Engineer: The target is a pyrin domain-containing protein: MTSPQLEWTLQTLLEQLNEDELKSFKSLLRALPLEDVLQQTRWSEVEEADGKKLAEILIHTSSENWIRSATVTVLEEMNLTELCKMAKAEMLVRPPP

The starting antibody Fv, numbered sequentially along each chain, is: VH: QVQLVQSGAEVKKPGSSVKVSCKASGGSISNFKISWVRQAPGQGLEWMGWIRASSGDTNYAQKFQGRVIITADESSNTAYMELNSLKSEDTAVYYCAKEPSILAIVKGDLNDKDRDIWGQGTMVTVSS VL: DIVLTQTPLSLPVSLGDQASISCRSSQSHVDILSVPFRHWYLQKPGQSPKLLIYKTSNRLSGVPDRFSGSGSGTDFTLKISRVEAEDLGVYFCSQFWFDSPLTFGAGTKLELK

A model of the two together, with the target as the first chain:
């Protein structure tokens, strides 16, 4: 999967989160070991980001392997079973690292 | 408030197996991970593995890989731990525990509803 | 596997003493998503362990403010400013993260001299 395809997939998943779920997603994401570019340069933008903006931030600051693993892990921890199934099908299977 | 009630004490012979149950009430096991932790007499705590009932995913401590099977039955709201090929060294109290909400930990607002909850423990004695 | 090394293993005190218990995590080779959350538990005789401190320094509701946690890197510490009789028992440090194994230290027995 190319970076534009991954960005679109991620945006599609994140846009299905309601406002509280998106806040929870961001909180759990912050608990992960953030890659240096994200932590040092753009994390401050995450607080106000909608799903589209968050997908753009992640794609431009983090490796595809990190994004795939982090997204699936956070959705699983949030108990969002259907979204987690979609993420696994689209991110972990189709573009293996 | 979630509560975990475990099956009663067992006495087993070496070479046999034991299956300890852990029944949840006040909440669905589909909503959290259940860990199994044992404690030999006078010893520390030893993590054995966990299960996420909603997905069936398990993770086992390397020491118990191949001897432990952790399962869950969502319809009875019960988790199980089966330990095979028992030895005298397996004599211990076996606990199940609901893991705390990671979101609450991250936010720093872990409370009584989101905290870890432990079963009362099940003594398993392995002797000839 | 991660190893948590607790020191001391036995800590004799008088009531009113300050107590300090240390825990050191072995150098973790963790996967890209493993972020260790560090906790302290107290186990009194005949009881299940009880969480006191989570994520290094956060006290669980109902835990007295004489308990404090701190740490950085691989080292973290539990302090009790004035030991009371109800504080006696075995303290375990613990580390876990998302999908990673839960790990416990060997325990520190806080007991009267």
């Amino acid at each position: 999967m190319t970076s534009p395809q991954l960005e679109w997939t991620l945006q599609t998943l994140l846009e299905q989160l309601n406002e509280d779920e998106l806040k929870s997603f961001k909180s759990l994401l912050r608990a992960l070991p953030l890659e240096d570019v994200l932590q040092q340069t753009r994390w401050s933008e995450v607080e106000e980001a909608d799903g589209k903006k968050l997908a753009e931030i992640l794609i431009h600051t983090s490796s595809e392997n990190w994004i795939r693993s982090a997204t699936v892990t956070v959705l699983e921890e949030m108990n969002l079973t259907e979204l987690c199934k979609m993420a696994k099908a689209e991110m972990l299977v189709r573009p293996p690292p | 408030q979630v509560q975990l009630v475990q099956s009663g004490a067992e006495v087993k012979k070496p070479g046999s197996s034991v299956k300890v149950s852990c029944k949840a009430s006040g909440g669905s096991i589909s909503n959290f991970k259940i860990s199994w932790v044992r404690q030999a007499p006078g010893q520390g705590l030893e993590w054995m593995g966990w299960i996420r009932a909603s997905s069936g995913d398990t993770n086992y401590a390397q020491k118990f890989q191949g001897r432990v099977i952790i399962t869950a039955d969502e319809s009875s709201n019960t988790a199980y731990m089966e330990l095979n090929s028992l030895k005298s060294e397996d004599t211990a109290v076996y606990y199940c525990a609901k893991e705390p909400s990671i979101l609450a930990i991250v936010k720093g607002d872990l409370n009584d509803k989101d905290r870890d909850i432990w079963g009362q423990g099940t003594m398993v004695t392995v002797s000839s | 596997d991660i190893v948590l090394t607790q020191t001391p293993l036995s800590l004799p005190v008088s009531l009113g003493d300050q107590a300090s218990i240390s825990c050191r995590s072995s150098q973790s080779h963790v996967d890209i998503l493993s972020v260790p959350f560090r906790h302290w538990y107290l186990q009194k005789p005949g009881q299940s362990p009880k969480l006191l401190i989570y994520k290094t320094s956060n006290r669980l509701s109902g835990v007295p403010d004489r308990f404090s946690g701190s740490g950085s890197g691989t080292d973290f510490t539990l302090k009790i400013s004035r030991v009371e009789a109800e504080d006696l028992g075995v303290y375990f440090c613990s580390q876990f993260w998302f999908d990673s194994p839960l790990t416990f230290g060997a325990g520190t027995k806080l007991e009267l001299k």

All structures and binding outcomes here are computed predictions, not measurements.

What happens with heavy R52Y, light S34R and light F37L?

Analyst: Computed binding drops sharply. Heavy R52 in CDR-H2 originally forms a salt bridge with target E77, while in CDR-L1, light S34 grazes target P33 and light F37 rests against target A31. The mutant has no reliable pose, and no single swap can be blamed.

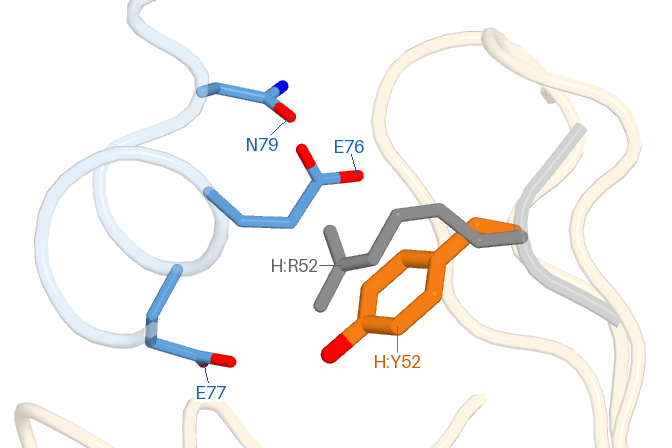
Heavy R52Y is overlaid on the earlier pose, with the old side chain gray, the new one orange, and target E76, E77 and N79 blue. These views use one predicted model apiece and draw its polar contacts as dashes; the text counts only contacts that most of the models share.

Engineer: And heavy R52D alone?

Analyst: It is predicted to bind far more weakly. No dependable pose emerges, but replacing positive arginine with negative aspartate probably turns attraction to target E77 into repulsion.

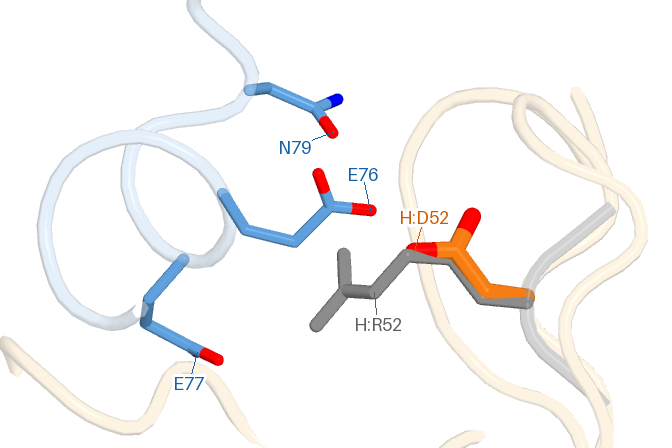
Heavy R52D is overlaid near target E76, E77 and N79.

Engineer: What about heavy S30T, heavy R52Q and light I32V?

Analyst: The modelled interaction gets weaker, with the pose uncertain. Heavy S30 originally brushes target N79, and light I32 lies against target N65 and W66. Neutral glutamine cannot keep the salt bridge, and valine has less reach, so either may contribute.

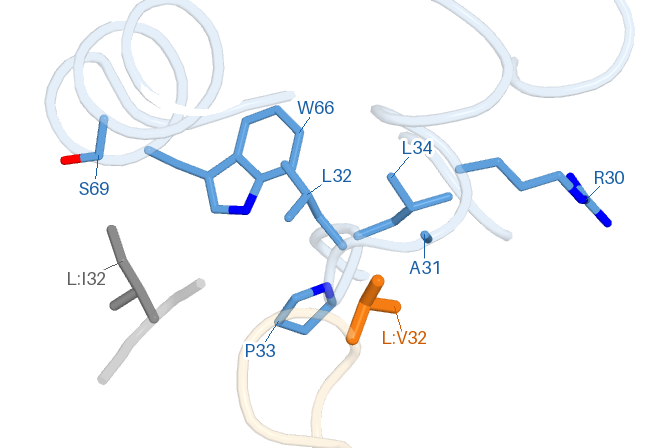
Light I32V is superimposed beside target W66 and S69.

Engineer: How do heavy V106L, heavy K107Y and light L33G fare?

Analyst: They are predicted to be very harmful, leaving no trustworthy pose. In CDR-H3, heavy V106 originally meets target S27 and A31, and heavy K107 skims that serine. Light L33 nestles against target L32, W66, S69 and A70, largely hydrophobic packing that glycine presumably forfeits.

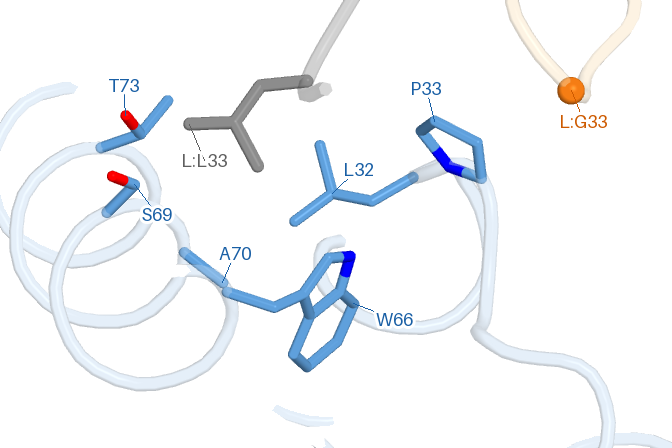
Light L33G is overlaid among target L32, W66, S69 and A70.

Engineer: What about heavy W50Y, heavy I102V and light D99S?

Analyst: Computed binding goes up, making this the best design so far. Heavy V102 packs against target E77 as isoleucine does, and heavy position 50 has no lasting contact either way. Light position 99 shifts its faint contact from target T73 to E77. Removing a negative charge near that glutamate may help, but no swap is isolated.

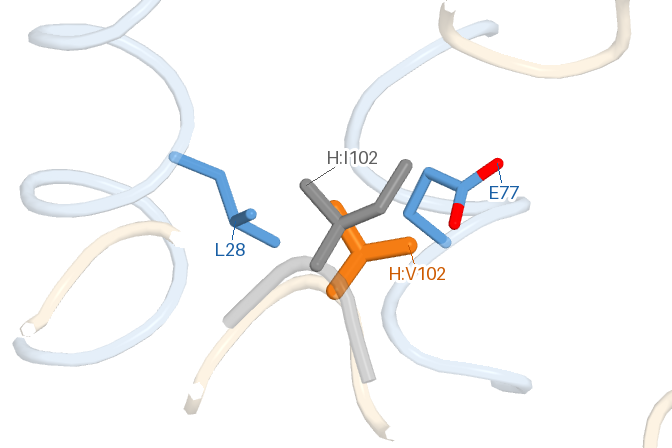
Heavy I102V appears with target L28 and E77.

Engineer: Building on that, what do light L33Y, S34L and V35A do?

Analyst: They are predicted to diminish binding. Beforehand, light L33 meets target W66, S69 and A70, light S34 grazes target P33, and light V35 covers target L32 and P33. The new pose is unresolved, but tyrosine may be too bulky or alanine too small.

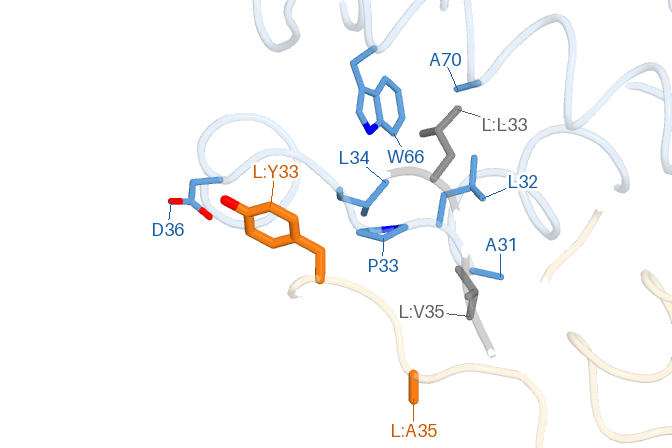
Light L33Y and V35A are overlaid near target L32, P33 and W66.

Engineer: And heavy S30F, R52E and L103Y?

Analyst: Computed binding goes down, without a settled pose. In the best design so far, heavy R52 bridges to target E77 and hydrogen-bonds to the target E76 backbone, roles that glutamate suits poorly. The rings might also crowd target N79 beside heavy S30, or target S24 and L28, where heavy L103 packs.

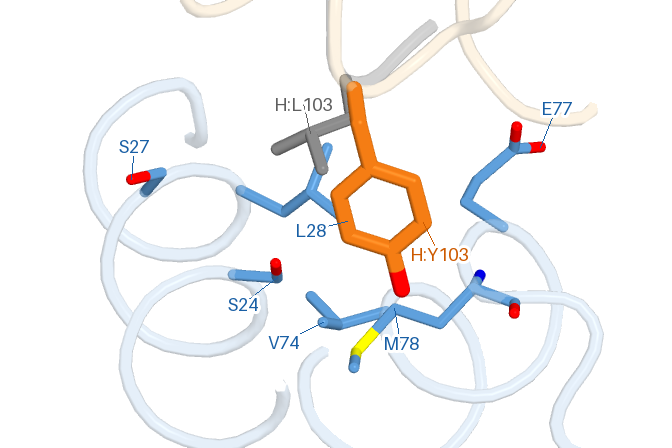
Heavy L103Y is superimposed near target S24 and L28.

Engineer: What comes of heavy S55L, light V35F and light F98N?

Analyst: The modelled interaction gets much weaker, and the mutant cannot be placed reliably. Light F98 in CDR-L3 spans target L32, T73 and E77, which a small polar asparagine probably cannot do. Phenylalanine may overfill the space of light V35, while heavy S55 has no stable contact to lose.

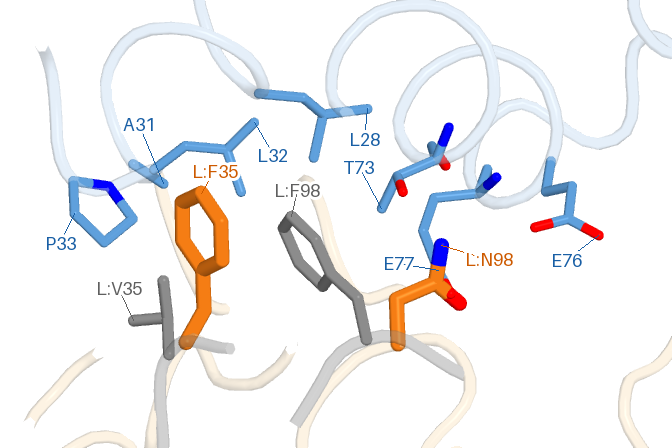
Light F98N and V35F are overlaid near target L32, P33, T73 and E77.

Engineer: What about heavy K107N, light I32L and light S99G?

Analyst: They are predicted to be harmless but bring no clear gain, so they are not kept. Heavy N107 hydrogen-bonds to target S27, which heavy V106 now also meets, and light L32 still lies against target W66. Light G99 loses serine's faint contact and light L33 leaves target A70, perhaps offsetting the gains.

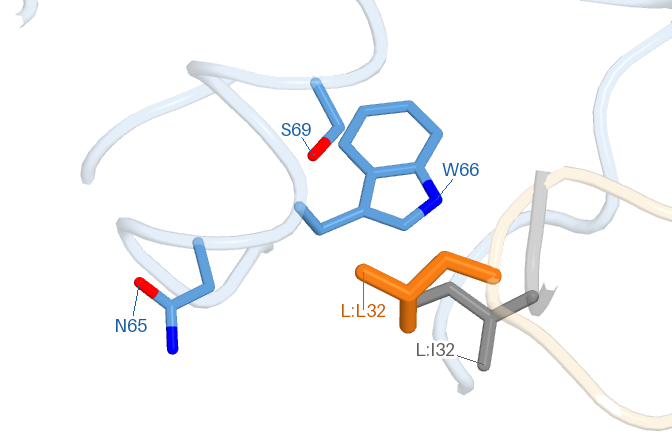
Light I32L appears with target N65, W66 and S69.

Engineer: And heavy L103I with light L33S and V35L?

Analyst: This mutant is predicted to bind more weakly. Heavy I103 keeps target S24 and L28 and adds M78, heavy V106 gains packing, and heavy K33 pairs with target E77. However, light S33 merely brushes target Q39, and light L35 loses hold of target L32 and P33. The lost CDR-L1 packing seems to outweigh those gains.

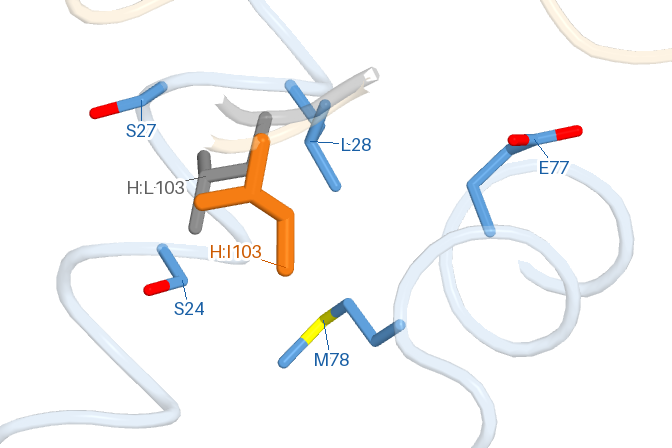
Heavy L103I appears with target S24, L28 and M78.

Engineer: How about heavy N31F, heavy S55V and light V35T?

Analyst: Computed binding falls steeply, with no credible pose. Beforehand, heavy N31 only skims target N79, and heavy S55 has no steady partner. Threonine resembles valine in size, but its hydroxyl may suit nonpolar target L32 and P33 poorly.

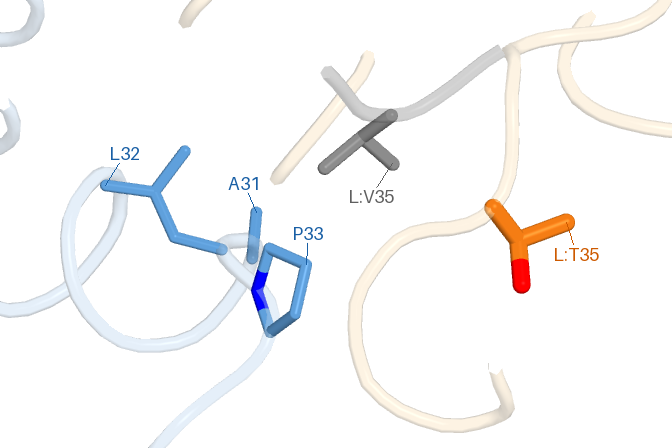
Light V35T is overlaid beside target A31, L32 and P33.

Engineer: What do heavy K33Y, heavy D57H and light V35Y give?

Analyst: They are predicted to diminish binding greatly, and the pose is unclear. Replacing heavy D57 could ease repulsion from target E76, but losing heavy K33 removes a positive charge near target E77. Tyrosine may also be too large where light V35 fits.

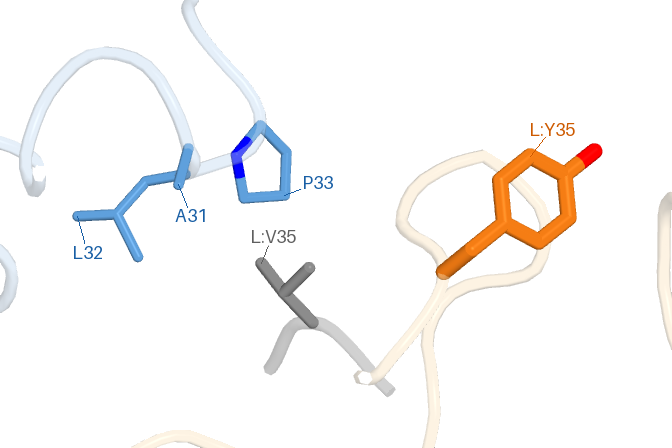
Light V35Y is superimposed near target A31, L32 and P33.

Engineer: And heavy S55H, heavy L103D and light L33Q?

Analyst: The modelled interaction gets far weaker, with no dependable placement. Heavy S55 has no regular contact, but both leucines pack against target helices, around L28 and W66 respectively. Charged or polar replacements are probably costly to bury there.

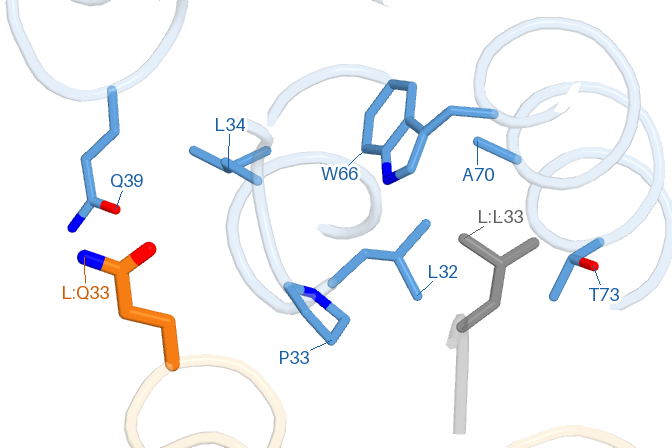
Light L33Q is overlaid near target L32, W66 and A70.

Engineer: What does light R38Y do alone?

Analyst: It is predicted to boost binding and joins the best design so far. Neither side chain steadily touches the target, so this CDR-L1 swap may act through loop shape. Backbone hydrogen bonds appear from heavy N31 to target N79 and from heavy V102 to target E77, while heavy V106 moves from target A31 to S27.

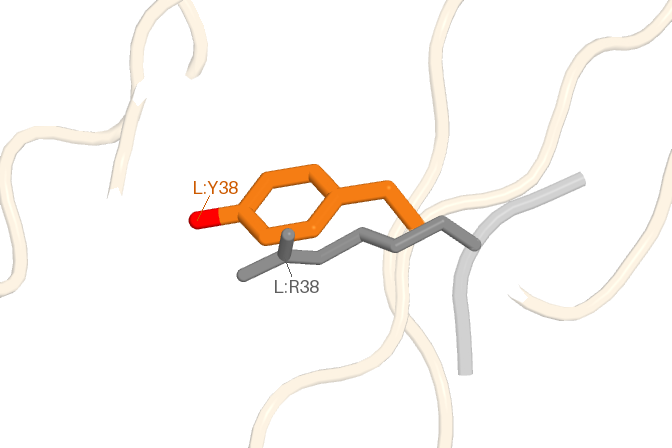
Light R38Y is shown with no target residue close enough to draw.

Engineer: From there, what about heavy N31F, light D31R and light L33A?

Analyst: Computed binding goes down a long way, and the pose shifts. Light A33 meets target Q39 instead of W66, S69 and A70, and light R31 makes only glancing new contacts around target D36. Heavy F31 trades a backbone hydrogen bond to target N79 for packing. New salt bridges to target E76 and E77 apparently cannot compensate.

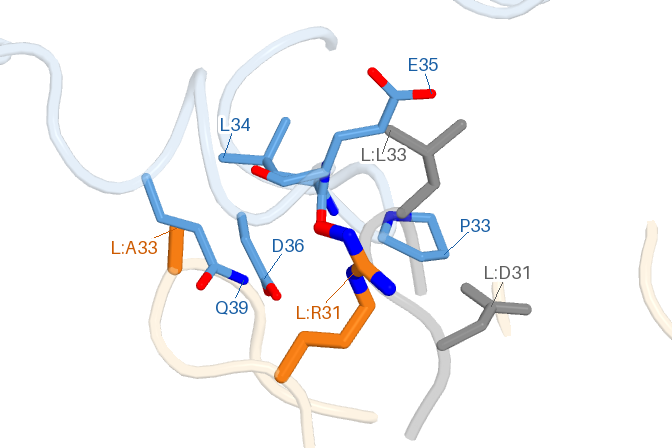
Light L33A and D31R appear near target P33, D36 and Q39, with the old binder laid onto the new pose.

Engineer: And light F96Q?

Analyst: It is predicted to be harmful. Neither residue has a lasting target contact, so the ring may support CDR-L3 from within. Despite gains elsewhere, hydrogen bonds vanish between light W97 and target A31 and between heavy V102 and target E77.

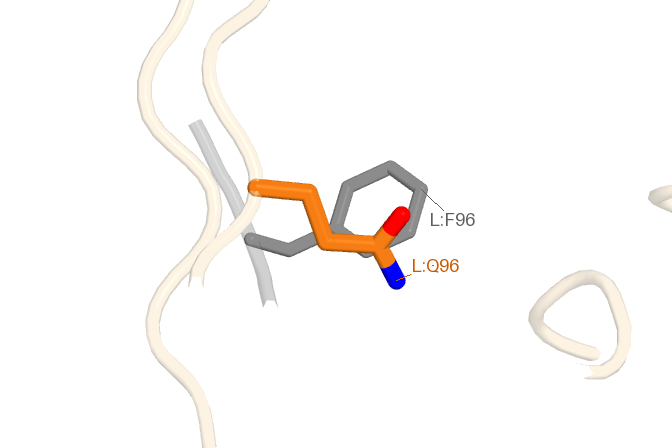
Light F96Q is shown with no target residue within drawing range.

Engineer: What about heavy N31D, heavy E99S and light P101M?

Analyst: This mutant is predicted to bind more tightly and is kept. Heavy D31 only grazes target N79, whose hydrogen bond passes to the heavy S30 backbone. The other swapped positions have no steady contact before or after. Heavy K33 now bridges to target E76 and E77, heavy R52 loses its bridge to the latter, and heavy D57 no longer sits near target E76. Removing heavy E99 might free the lysine, though the swaps cannot be separated.

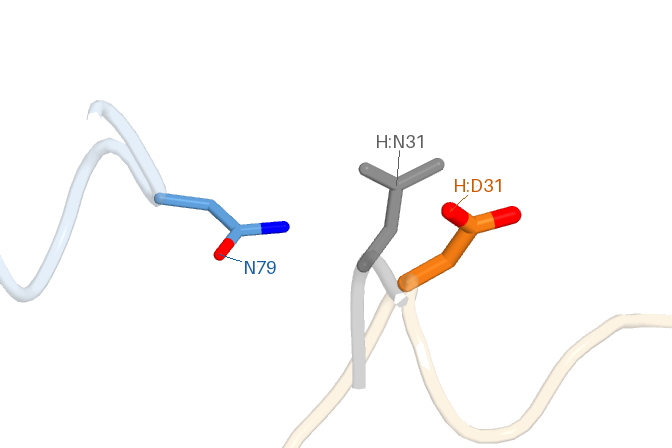
Heavy N31D appears beside target N79.

Engineer: Which design is best overall?

Analyst: That one, predicted to bind far more tightly than the start, with moderate confidence in its interface. It carries heavy N31D, W50Y, E99S and I102V, plus light R38Y, D99S and P101M: VH: QVQLVQSGAEVKKPGSSVKVSCKASGGSISDFKISWVRQAPGQGLEWMGYIRASSGDTNYAQKFQGRVIITADESSNTAYMELNSLKSEDTAVYYCAKSPSVLAIVKGDLNDKDRDIWGQGTMVTVSS VL: DIVLTQTPLSLPVSLGDQASISCRSSQSHVDILSVPFYHWYLQKPGQSPKLLIYKTSNRLSGVPDRFSGSGSGTDFTLKISRVEAEDLGVYFCSQFWFSSMLTFGAGTKLELK

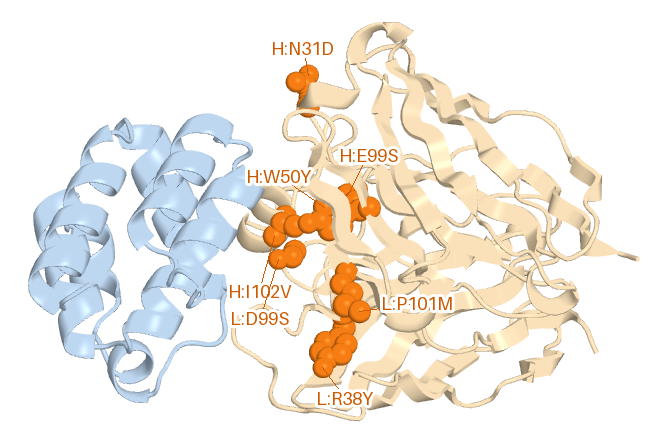
The final complex shows the target pale blue, the binder pale orange and the changed side chains as orange spheres.

Engineer: What does this target want from a binder?

Analyst: The predictions favor positive heavy K33 and R52 facing the target's acidic E76 and E77 patch, with heavy S30, R52 and S54 hydrogen-bonding to target N79 and heavy D57 pairing with target K88.

They also favor fitted hydrophobic side chains: heavy L103 against target S24 and L28, heavy V102 against target E77, heavy V106 against target A31, and aromatic light F98 across target L28, L32, T73 and E77. Aliphatic light V30, I32, L33 and V35 cover target L32, P33, W66, S69 and T73. Away from direct contact, aromatic light Y38 and F96 are preferred.

They argue against an acid at heavy 52 and against replacing light L33 or V35. Every mutant altering either light residue loses computed binding, though always alongside other swaps, and added salt bridges do not appear to make up for that lost packing.